# Editing a nanobody against a DJ-1/PfpI domain

The binder covers a largely hydrophobic surface on a DJ-1/PfpI domain-containing protein from Oceanospirillales, spanning the N-terminal segment, a short strand and the C-terminal helix. All structures and outcomes here are computed: predictions decide each verdict, with no assay behind them.

Target sequence: MPCPGVLRHVKGSDGKPLVAGRKVTGFSNSEEEAVGLTNVVPFLVEDMLKDQGGQYSKGDDWSSYVLVDGLLITGQNPGSSEATAQALLNKLS

Starting nanobody: QVQLQESGGGLVQAGGSLRLSCAASGTIDYIAIMGWYRQAPGKEREFVAAITSGGSTKYADSVKGRFTISRDNAKNTVYLQMNSLKPEDTAVYYCAVFWAYGGYYFYEPYWGQGTQVTVSS

Predicted complex (target, then binder):
Amino acid sequence: MPCPGVLRHVKGSDGKPLVAGRKVTGFSNSEEEAVGLTNVVPFLVEDMLKDQGGQYSKGDDWSSYVLVDGLLITGQNPGSSEATAQALLNKLS
Amino acid sequence: QVQLQESGGGLVQAGGSLRLSCAASGTIDYIAIMGWYRQAPGKEREFVAAITSGGSTKYADSVKGRFTISRDNAKNTVYLQMNSLKPEDTAVYYCAVFWAYGGYYFYEPYWGQGTQVTVSS
């Protein structure tokens, strides 16, 4: 399952990056370094989210870490995928 | 783009059963949540049930114990088994698919066209 790096291409209804001004997480620079890919990937997800104006935060490496900002629900790493889905499920009514 | 195809609606007597299906197709690697909403004439669309790819479920109070949601991840298909149907369940049932862009975030659902369920007394 791809990381939140695909968010770099997503715009909100106002034409600005979807993440601008919003709480967001994604694969951290420390996790990228731990897997040896810092100098291999085309961009670092943490840096990209910050550069697009996101209010980035993270938990410990490999921990399940999920942020909710309206319907923008993000998880830090692949281990967060189901928790991210459950956070959305809990908001459905 | 995502395309949703619902089936299984129809006319049934009170106490009867129906099974709805909704198959999702298109250029999607991951569908985080599949679910069902319904809309009776003159009313707002309301939540019925949803299921995550991991199997976690949520139901509206009005259908708990009577409806069961399930999904087949390999076919990107969600099912709603509706038992002990009541006239109050009469509505158009809409499939909803919550796509996770990049696997870790959600925006707005894709909606199906709807399938009519009519429960006669």

Numbering is sequential along each chain, not by an antibody scheme. Each step edits the incumbent, the best design so far, and is compared with it.

## Step 1

Suppose the binder takes Ala32 to Ser, Ser56 to Arg, Phe98 to Met and Tyr104 to Trp. What happens to binding? These residues respectively graze target Ala85, hydrogen-bond to Glu82 and Gln86, touch Leu88 and Leu92, and lie against the N-terminus and strand.

It would probably weaken. No reliable pose emerges, and no single edit can be blamed.

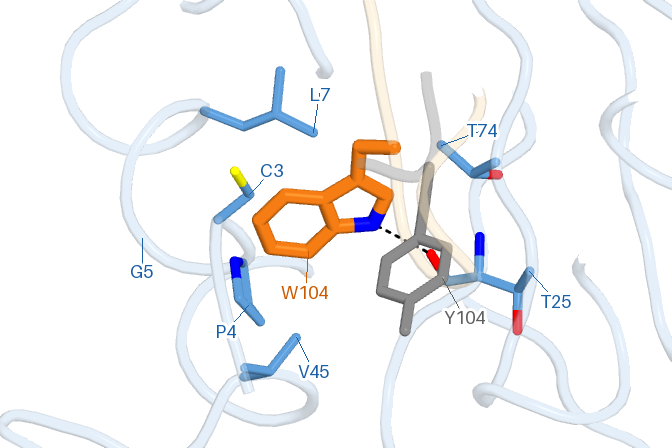
Tyr104 to Trp near target Cys3, Pro4 and Thr74, with the old side chain gray, the new orange and target residues blue. Throughout, dashed lines are the polar contacts of just the one model drawn; the description keeps to bonds found in a majority of the models.

## Step 2

Is Phe98 to Pro an upgrade or a downgrade? This CDR3 ring rests on target Leu88 and Leu92.

A predicted downgrade. Proline reaches only Leu88, and binder Tyr104 loses its backbone hydrogen bond to target Thr74. Proline probably covers less surface and distorts the loop.

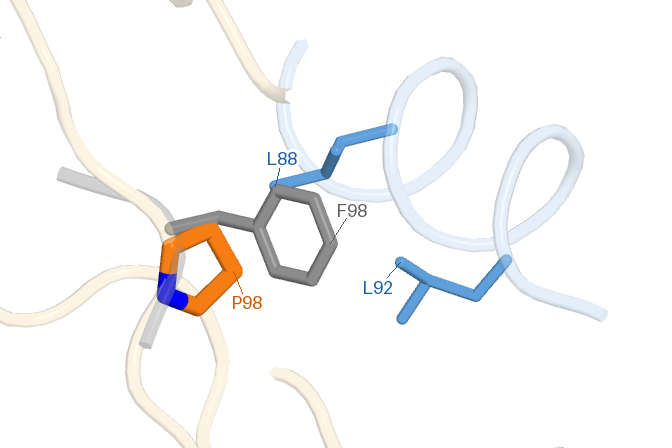
Phe98 to Pro beside target Leu88 and Leu92.

## Step 3

Good or bad for binding: Phe98 to Leu, against the same two target leucines?

Bad, by prediction, and the pose becomes uncertain. Leucine is hydrophobic too, so the ring's size or flat shape probably matters.

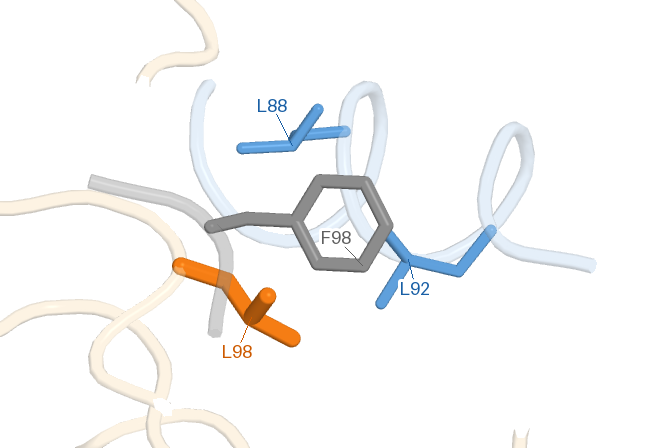
Phe98 to Leu beside target Leu88 and Leu92.

## Step 4

What would Thr52 to Val, Ser53 to Gly, Ser56 to Gly and Tyr104 to Val do? Thr52 and Ser56 hydrogen-bond to target Glu82, Ser53 grazes it, and Tyr104 contacts Pro2 through Pro4.

Binding would probably weaken, with no dependable pose. Removing the CDR2 hydroxyls may contribute, though no edit is isolated.

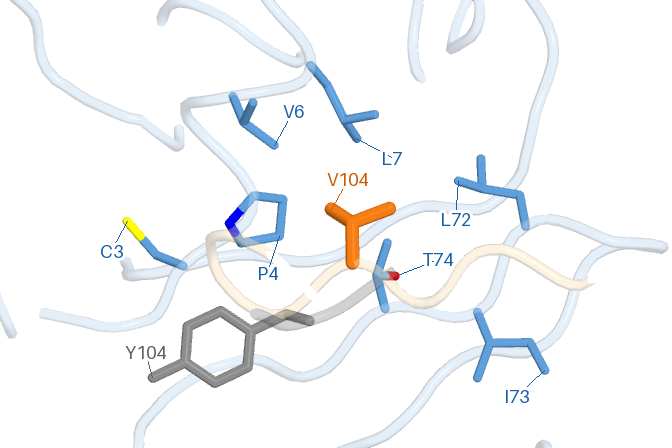
Tyr104 to Val near target Pro4, Leu7 and Ile73.

## Step 5

Upgrade or downgrade: Ala50 to Trp, Thr52 to Trp, Ser56 to Tyr and Tyr104 to Ile? Ala50 brushes target Leu89 and Leu92, Thr52 and Ser56 bond to Glu82, and Tyr104 to Thr74.

A large predicted downgrade. The model cannot place the binder confidently, perhaps because three new aromatics crowd the helix.

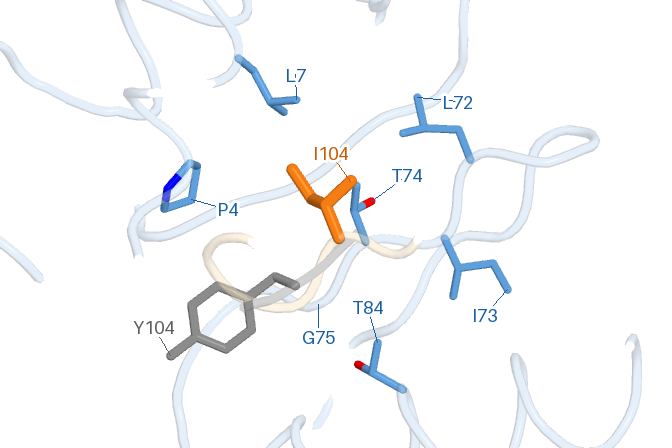
Tyr104 to Ile near target Pro4, Leu7 and Thr74.

## Step 6

Good or bad: Tyr30 to Arg, Tyr101 to His and Tyr105 to His? The first touches target Met1, the second Val6, and the third Leu7, Leu18 and Leu72.

Neither, in the model, so the incumbent stays. Arg30 finds no lasting partner, His101 grazes target Cys3, and His105 moves to Thr84 and Leu88. These tyrosines' original contacts seem replaceable.

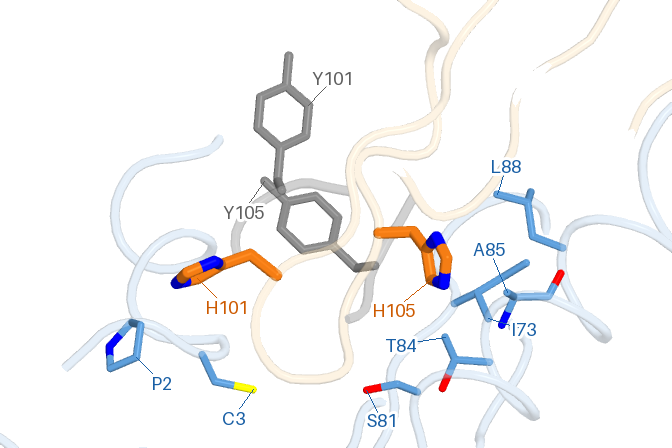
Tyr105 to His and Tyr101 to His near target Cys3, Thr84 and Leu88.

## Step 7

Suppose Thr52 to Tyr, Lys58 to Trp and Gly102 to Val are introduced. What follows? Thr52 bonds to target Glu82, Lys58 bonds to the backbone of Asn90 and Leu92, and Gly102 skims the N-terminus.

Binding would probably weaken greatly. No convincing pose remains, plausibly because bulky rings displace two hydrogen-bonding side chains.

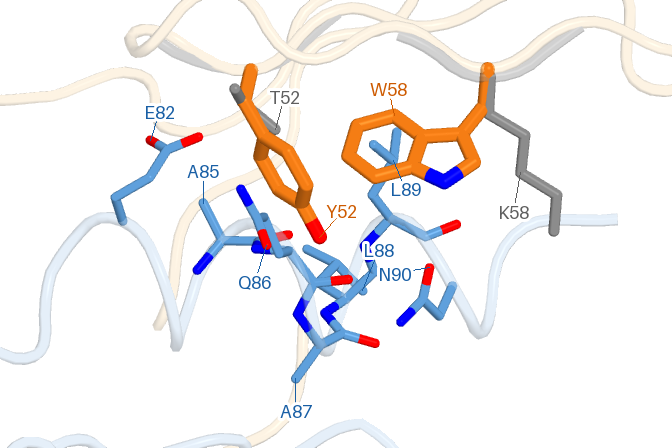
Thr52 to Tyr and Lys58 to Trp, laid onto the earlier pose, near target Glu82, Leu89 and Asn90.

## Step 8

Is Tyr105 to Phe an upgrade or a downgrade? The tyrosine sits among target Leu7, Leu18 and Leu72.

Neither; a predicted sideways move, and it is not kept. Phe105 only brushes target Leu72 and Ile73, suggesting that the hydroxyl and the original packing contribute little.

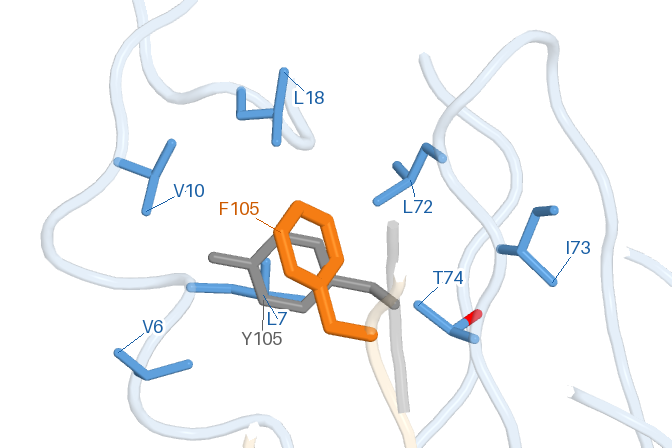
Tyr105 to Phe near target Leu7, Leu72 and Ile73.

## Step 9

Good or bad: Ser53 to Arg, Tyr101 to His and Tyr104 to Val? Ser53 grazes target Glu82, Tyr101 touches Val6, and Tyr104 spans Pro2 through Pro4, Thr74, Gly75 and Asn77.

Good, by prediction, and this becomes the incumbent. Arg53 still only grazes target Glu82, His101 meets Pro2 and Cys3, and Val104 meets Leu7. Binder Tyr105 shifts toward the helix, so a resettled CDR3 may explain the gain. Val104 also appears in step 4, where its companions probably cause the loss.

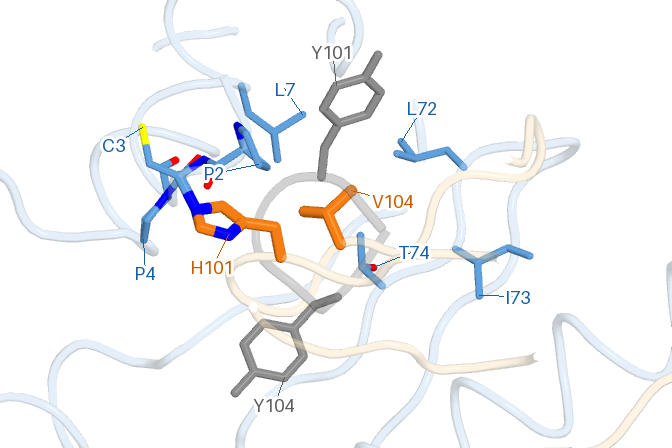
Tyr104 to Val and Tyr101 to His near target Pro2, Cys3 and Leu7.

## Step 10

What would Ser56 to Gly, Gly103 to Leu and Tyr105 to Leu do? Ser56 now bonds to target Gln86, Gly103 to the Gly75 backbone, and Tyr105 contacts Ile73, Ser81, Thr84 and Ala85.

Probably little at all, so the incumbent stands. Leu103 adds packing around target Pro4 and Pro78, and Leu105 touches Thr84 and Leu88, while Gly56 gives up the Gln86 bond. Gains and losses may cancel.

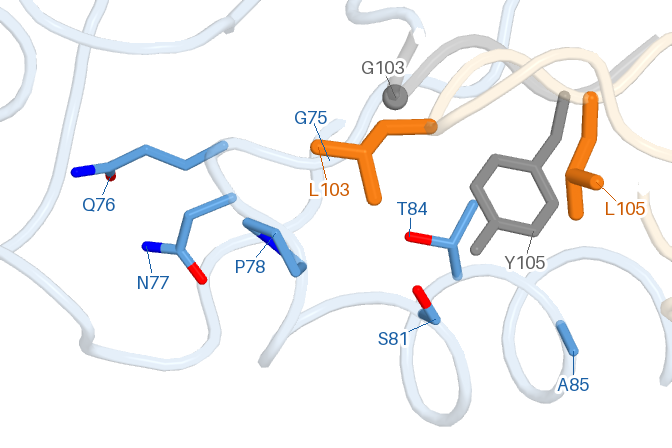
Gly103 to Leu and Tyr105 to Leu near target Gly75, Pro78 and Thr84.

## Step 11

Upgrade or downgrade: Ala50 to Phe, Gly103 to Asn and Tyr105 to Lys? Ala50 skims target Leu89 and Leu92, while the others make backbone bonds to Gly75 and Ile73 respectively.

A steep predicted downgrade, without a trustworthy pose. As in step 5, an aromatic at binder position 50 may not fit, though the cause is unresolved.

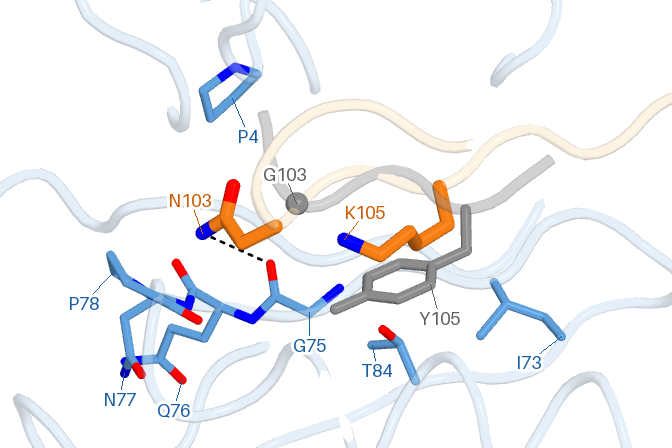
Tyr105 to Lys and Gly103 to Asn near target Ile73, Gly75 and Thr84.

## Step 12

Good or bad: Thr52 to Pro? The threonine bonds to target Glu82 and nestles against Ala85, Gln86 and Leu89.

Very bad, the model says, and it finds no firm pose. Proline lacks the hydroxyl and constrains the backbone, and either could unseat CDR2.

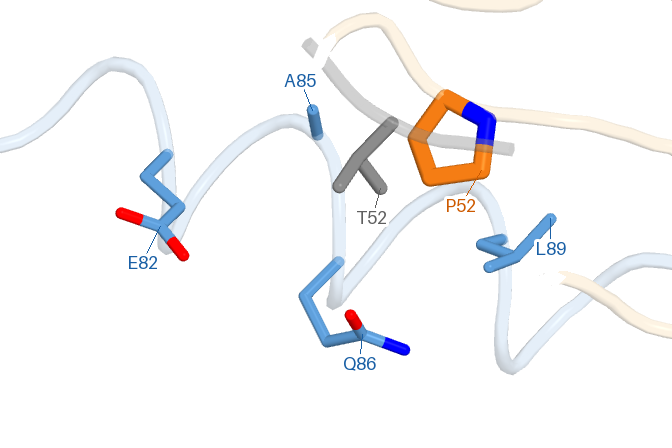
Thr52 to Pro beside target Glu82, Ala85, Gln86 and Leu89.

## Step 13

Suppose Tyr105 to Glu is introduced, replacing a ring that lies between target Ile73 and the helix. What happens?

Probably little change in binding, and it is not adopted. Glu105 relocates to target Leu18, Leu71 and Leu72 and forms a salt bridge with Arg22, perhaps offsetting the lost packing.

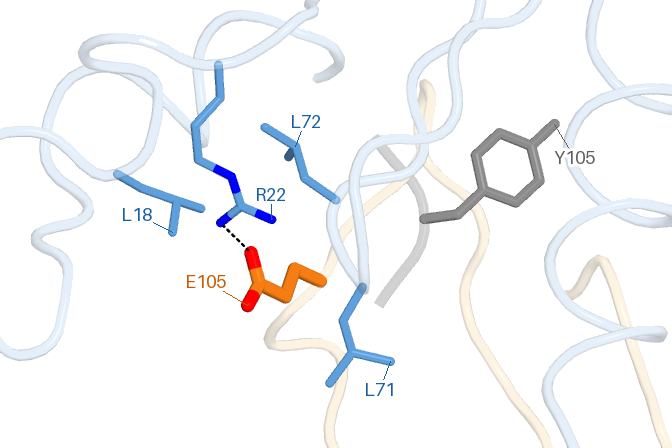
Tyr105 to Glu, with the old binder laid onto the new pose, near target Leu18, Arg22 and Leu72.

## Step 14

Upgrade or downgrade: Ile28 to Thr, Trp99 to Tyr, His101 to Tyr and Gly102 to Leu? The first two make no steady contact, His101 touches target Pro2 and Cys3, and Gly102 grazes Pro4.

A predicted upgrade, and all four carry forward. Thr28 and Tyr99 stay off the target, while Tyr101 adds target Pro78 and Ser81. Leu102 tucks among Pro4, Gly75, Asn77, Pro78, Ser80 and Ser81, with backbone bonds to Pro2 and Gly75. Filling this space probably helps, though credit cannot be divided.

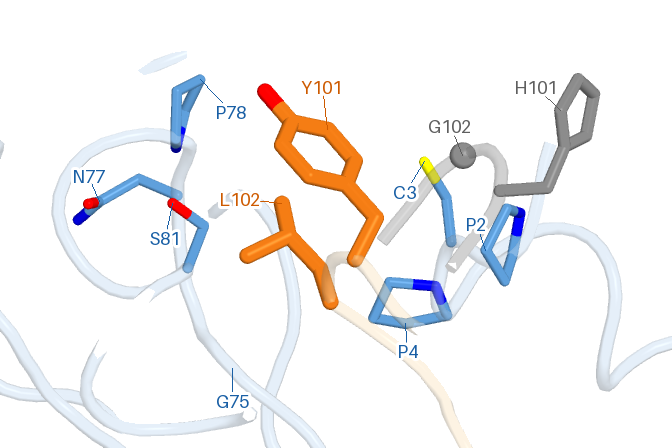
Gly102 to Leu and His101 to Tyr, with the old binder laid onto the new pose, near target Pro2, Pro4 and Pro78.

## Step 15

Good or bad: Ile33 to Trp, Gly54 to Lys, Gly55 to Leu and Lys58 to Tyr? Ile33 touches target Ala85, Leu88, Leu89 and Leu92, Gly54 bonds to Glu82, Gly55 grazes it, and Lys58 bonds to the helix's end.

Very bad, by prediction. No clear pose survives, and added bulk along the helix is a plausible cause.

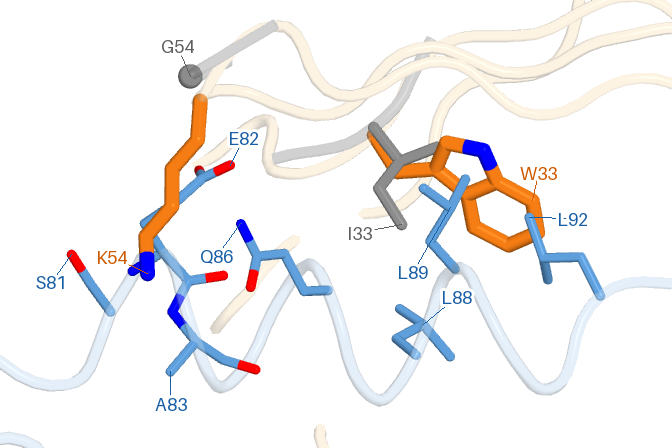
Ile33 to Trp and Gly54 to Lys, laid onto the earlier pose, near target Glu82, Leu89 and Leu92.

## Step 16

What would Leu102 to Glu do? The leucine is wedged between target Pro4 and the stretch from Gly75 to Ser81.

Binding would probably weaken sharply. Glu102 merely brushes target Cys3 and Pro4, and binder Tyr101 loses contacts too. This uncharged niche likely cannot repay the cost of burying a carboxylate.

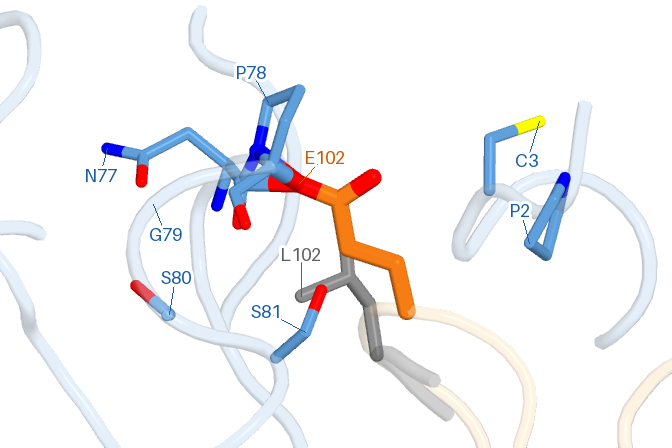
Leu102 to Glu near target Pro2, Cys3, Pro78 and Ser81.

## Step 17

Is Gly103 to Ala an upgrade or a downgrade? The glycine now makes a backbone bond to target Pro2.

A large predicted upgrade, giving a new incumbent. Ala103 keeps that bond and packs against target Cys3 and Pro4, while binder Tyr107 gains a bond to the backbone of target Leu71. The methyl probably fills a gap and steadies the loop.

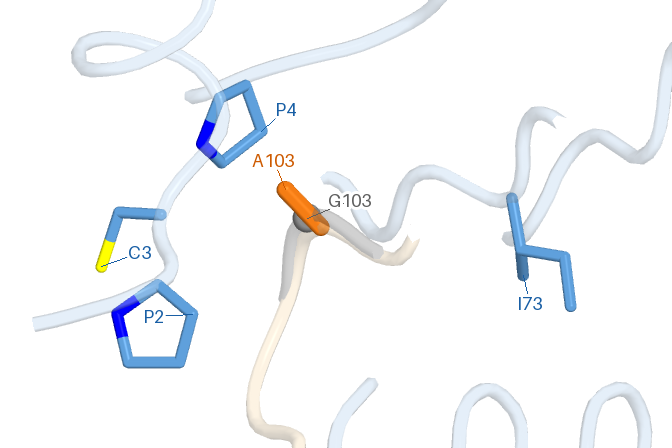
Gly103 to Ala beside target Pro2, Cys3 and Pro4.

## Step 18

Good or bad: Gly55 to Ser, at a residue that only skims target Glu82?

Neither, by prediction, so the incumbent stays. Serine likewise just grazes that glutamate, and its side chain probably faces solvent.

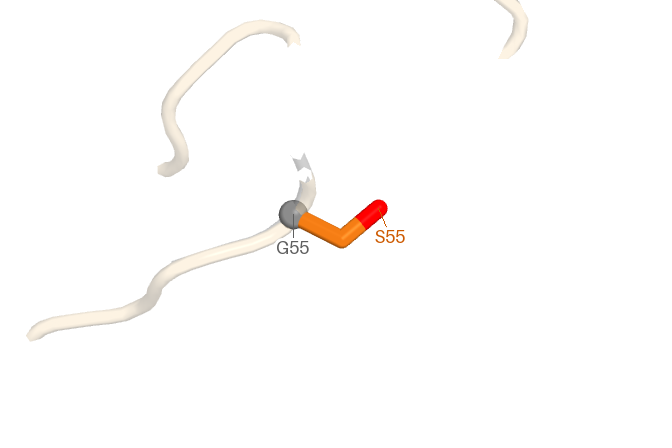
Gly55 to Ser, with no target residue close enough to draw.

## What does this target want?

The best design comes from step 17, with a confidently modelled interface and predicted binding far better than the start's. It carries Ile28 to Thr, Ser53 to Arg, Trp99 to Tyr, Gly102 to Leu, Gly103 to Ala and Tyr104 to Val.

Final nanobody: QVQLQESGGGLVQAGGSLRLSCAASGTTDYIAIMGWYRQAPGKEREFVAAITRGGSTKYADSVKGRFTISRDNAKNTVYLQMNSLKPEDTAVYYCAVFYAYLAVYFYEPYWGQGTQVTVSS

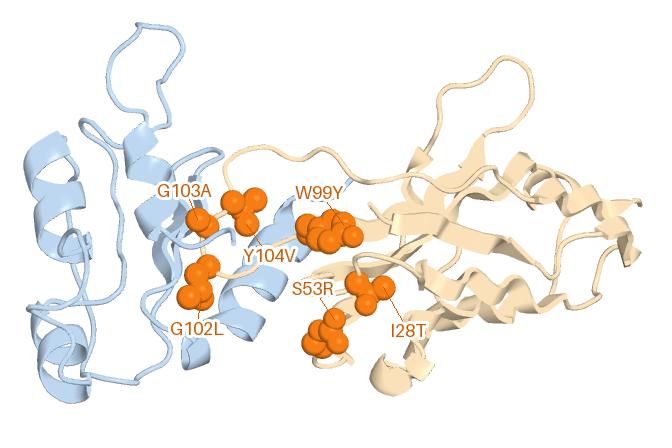
The final complex, target pale blue and binder pale orange, with side chains that differ from the start as orange spheres.

Along the helix, the predictions favor keeping binder Thr52 for its bond to target Glu82, and the Phe98 ring against target Leu92. Binder Ile33, Gly54 and Lys58 also hold this face, though none is tested alone.

At the target's N-terminus and strand, they favor a compact, nonpolar CDR3 tip: binder Leu102, Ala103 and Val104, whose backbones bond to target Pro2, Gly75 and Ile73. Binder position 105 tolerates varied side chains, and position 55 accepts serine.

The predictions argue against a negative charge at binder position 102, proline at 52, proline or leucine at 98, and combinations that push bulky residues against the helix.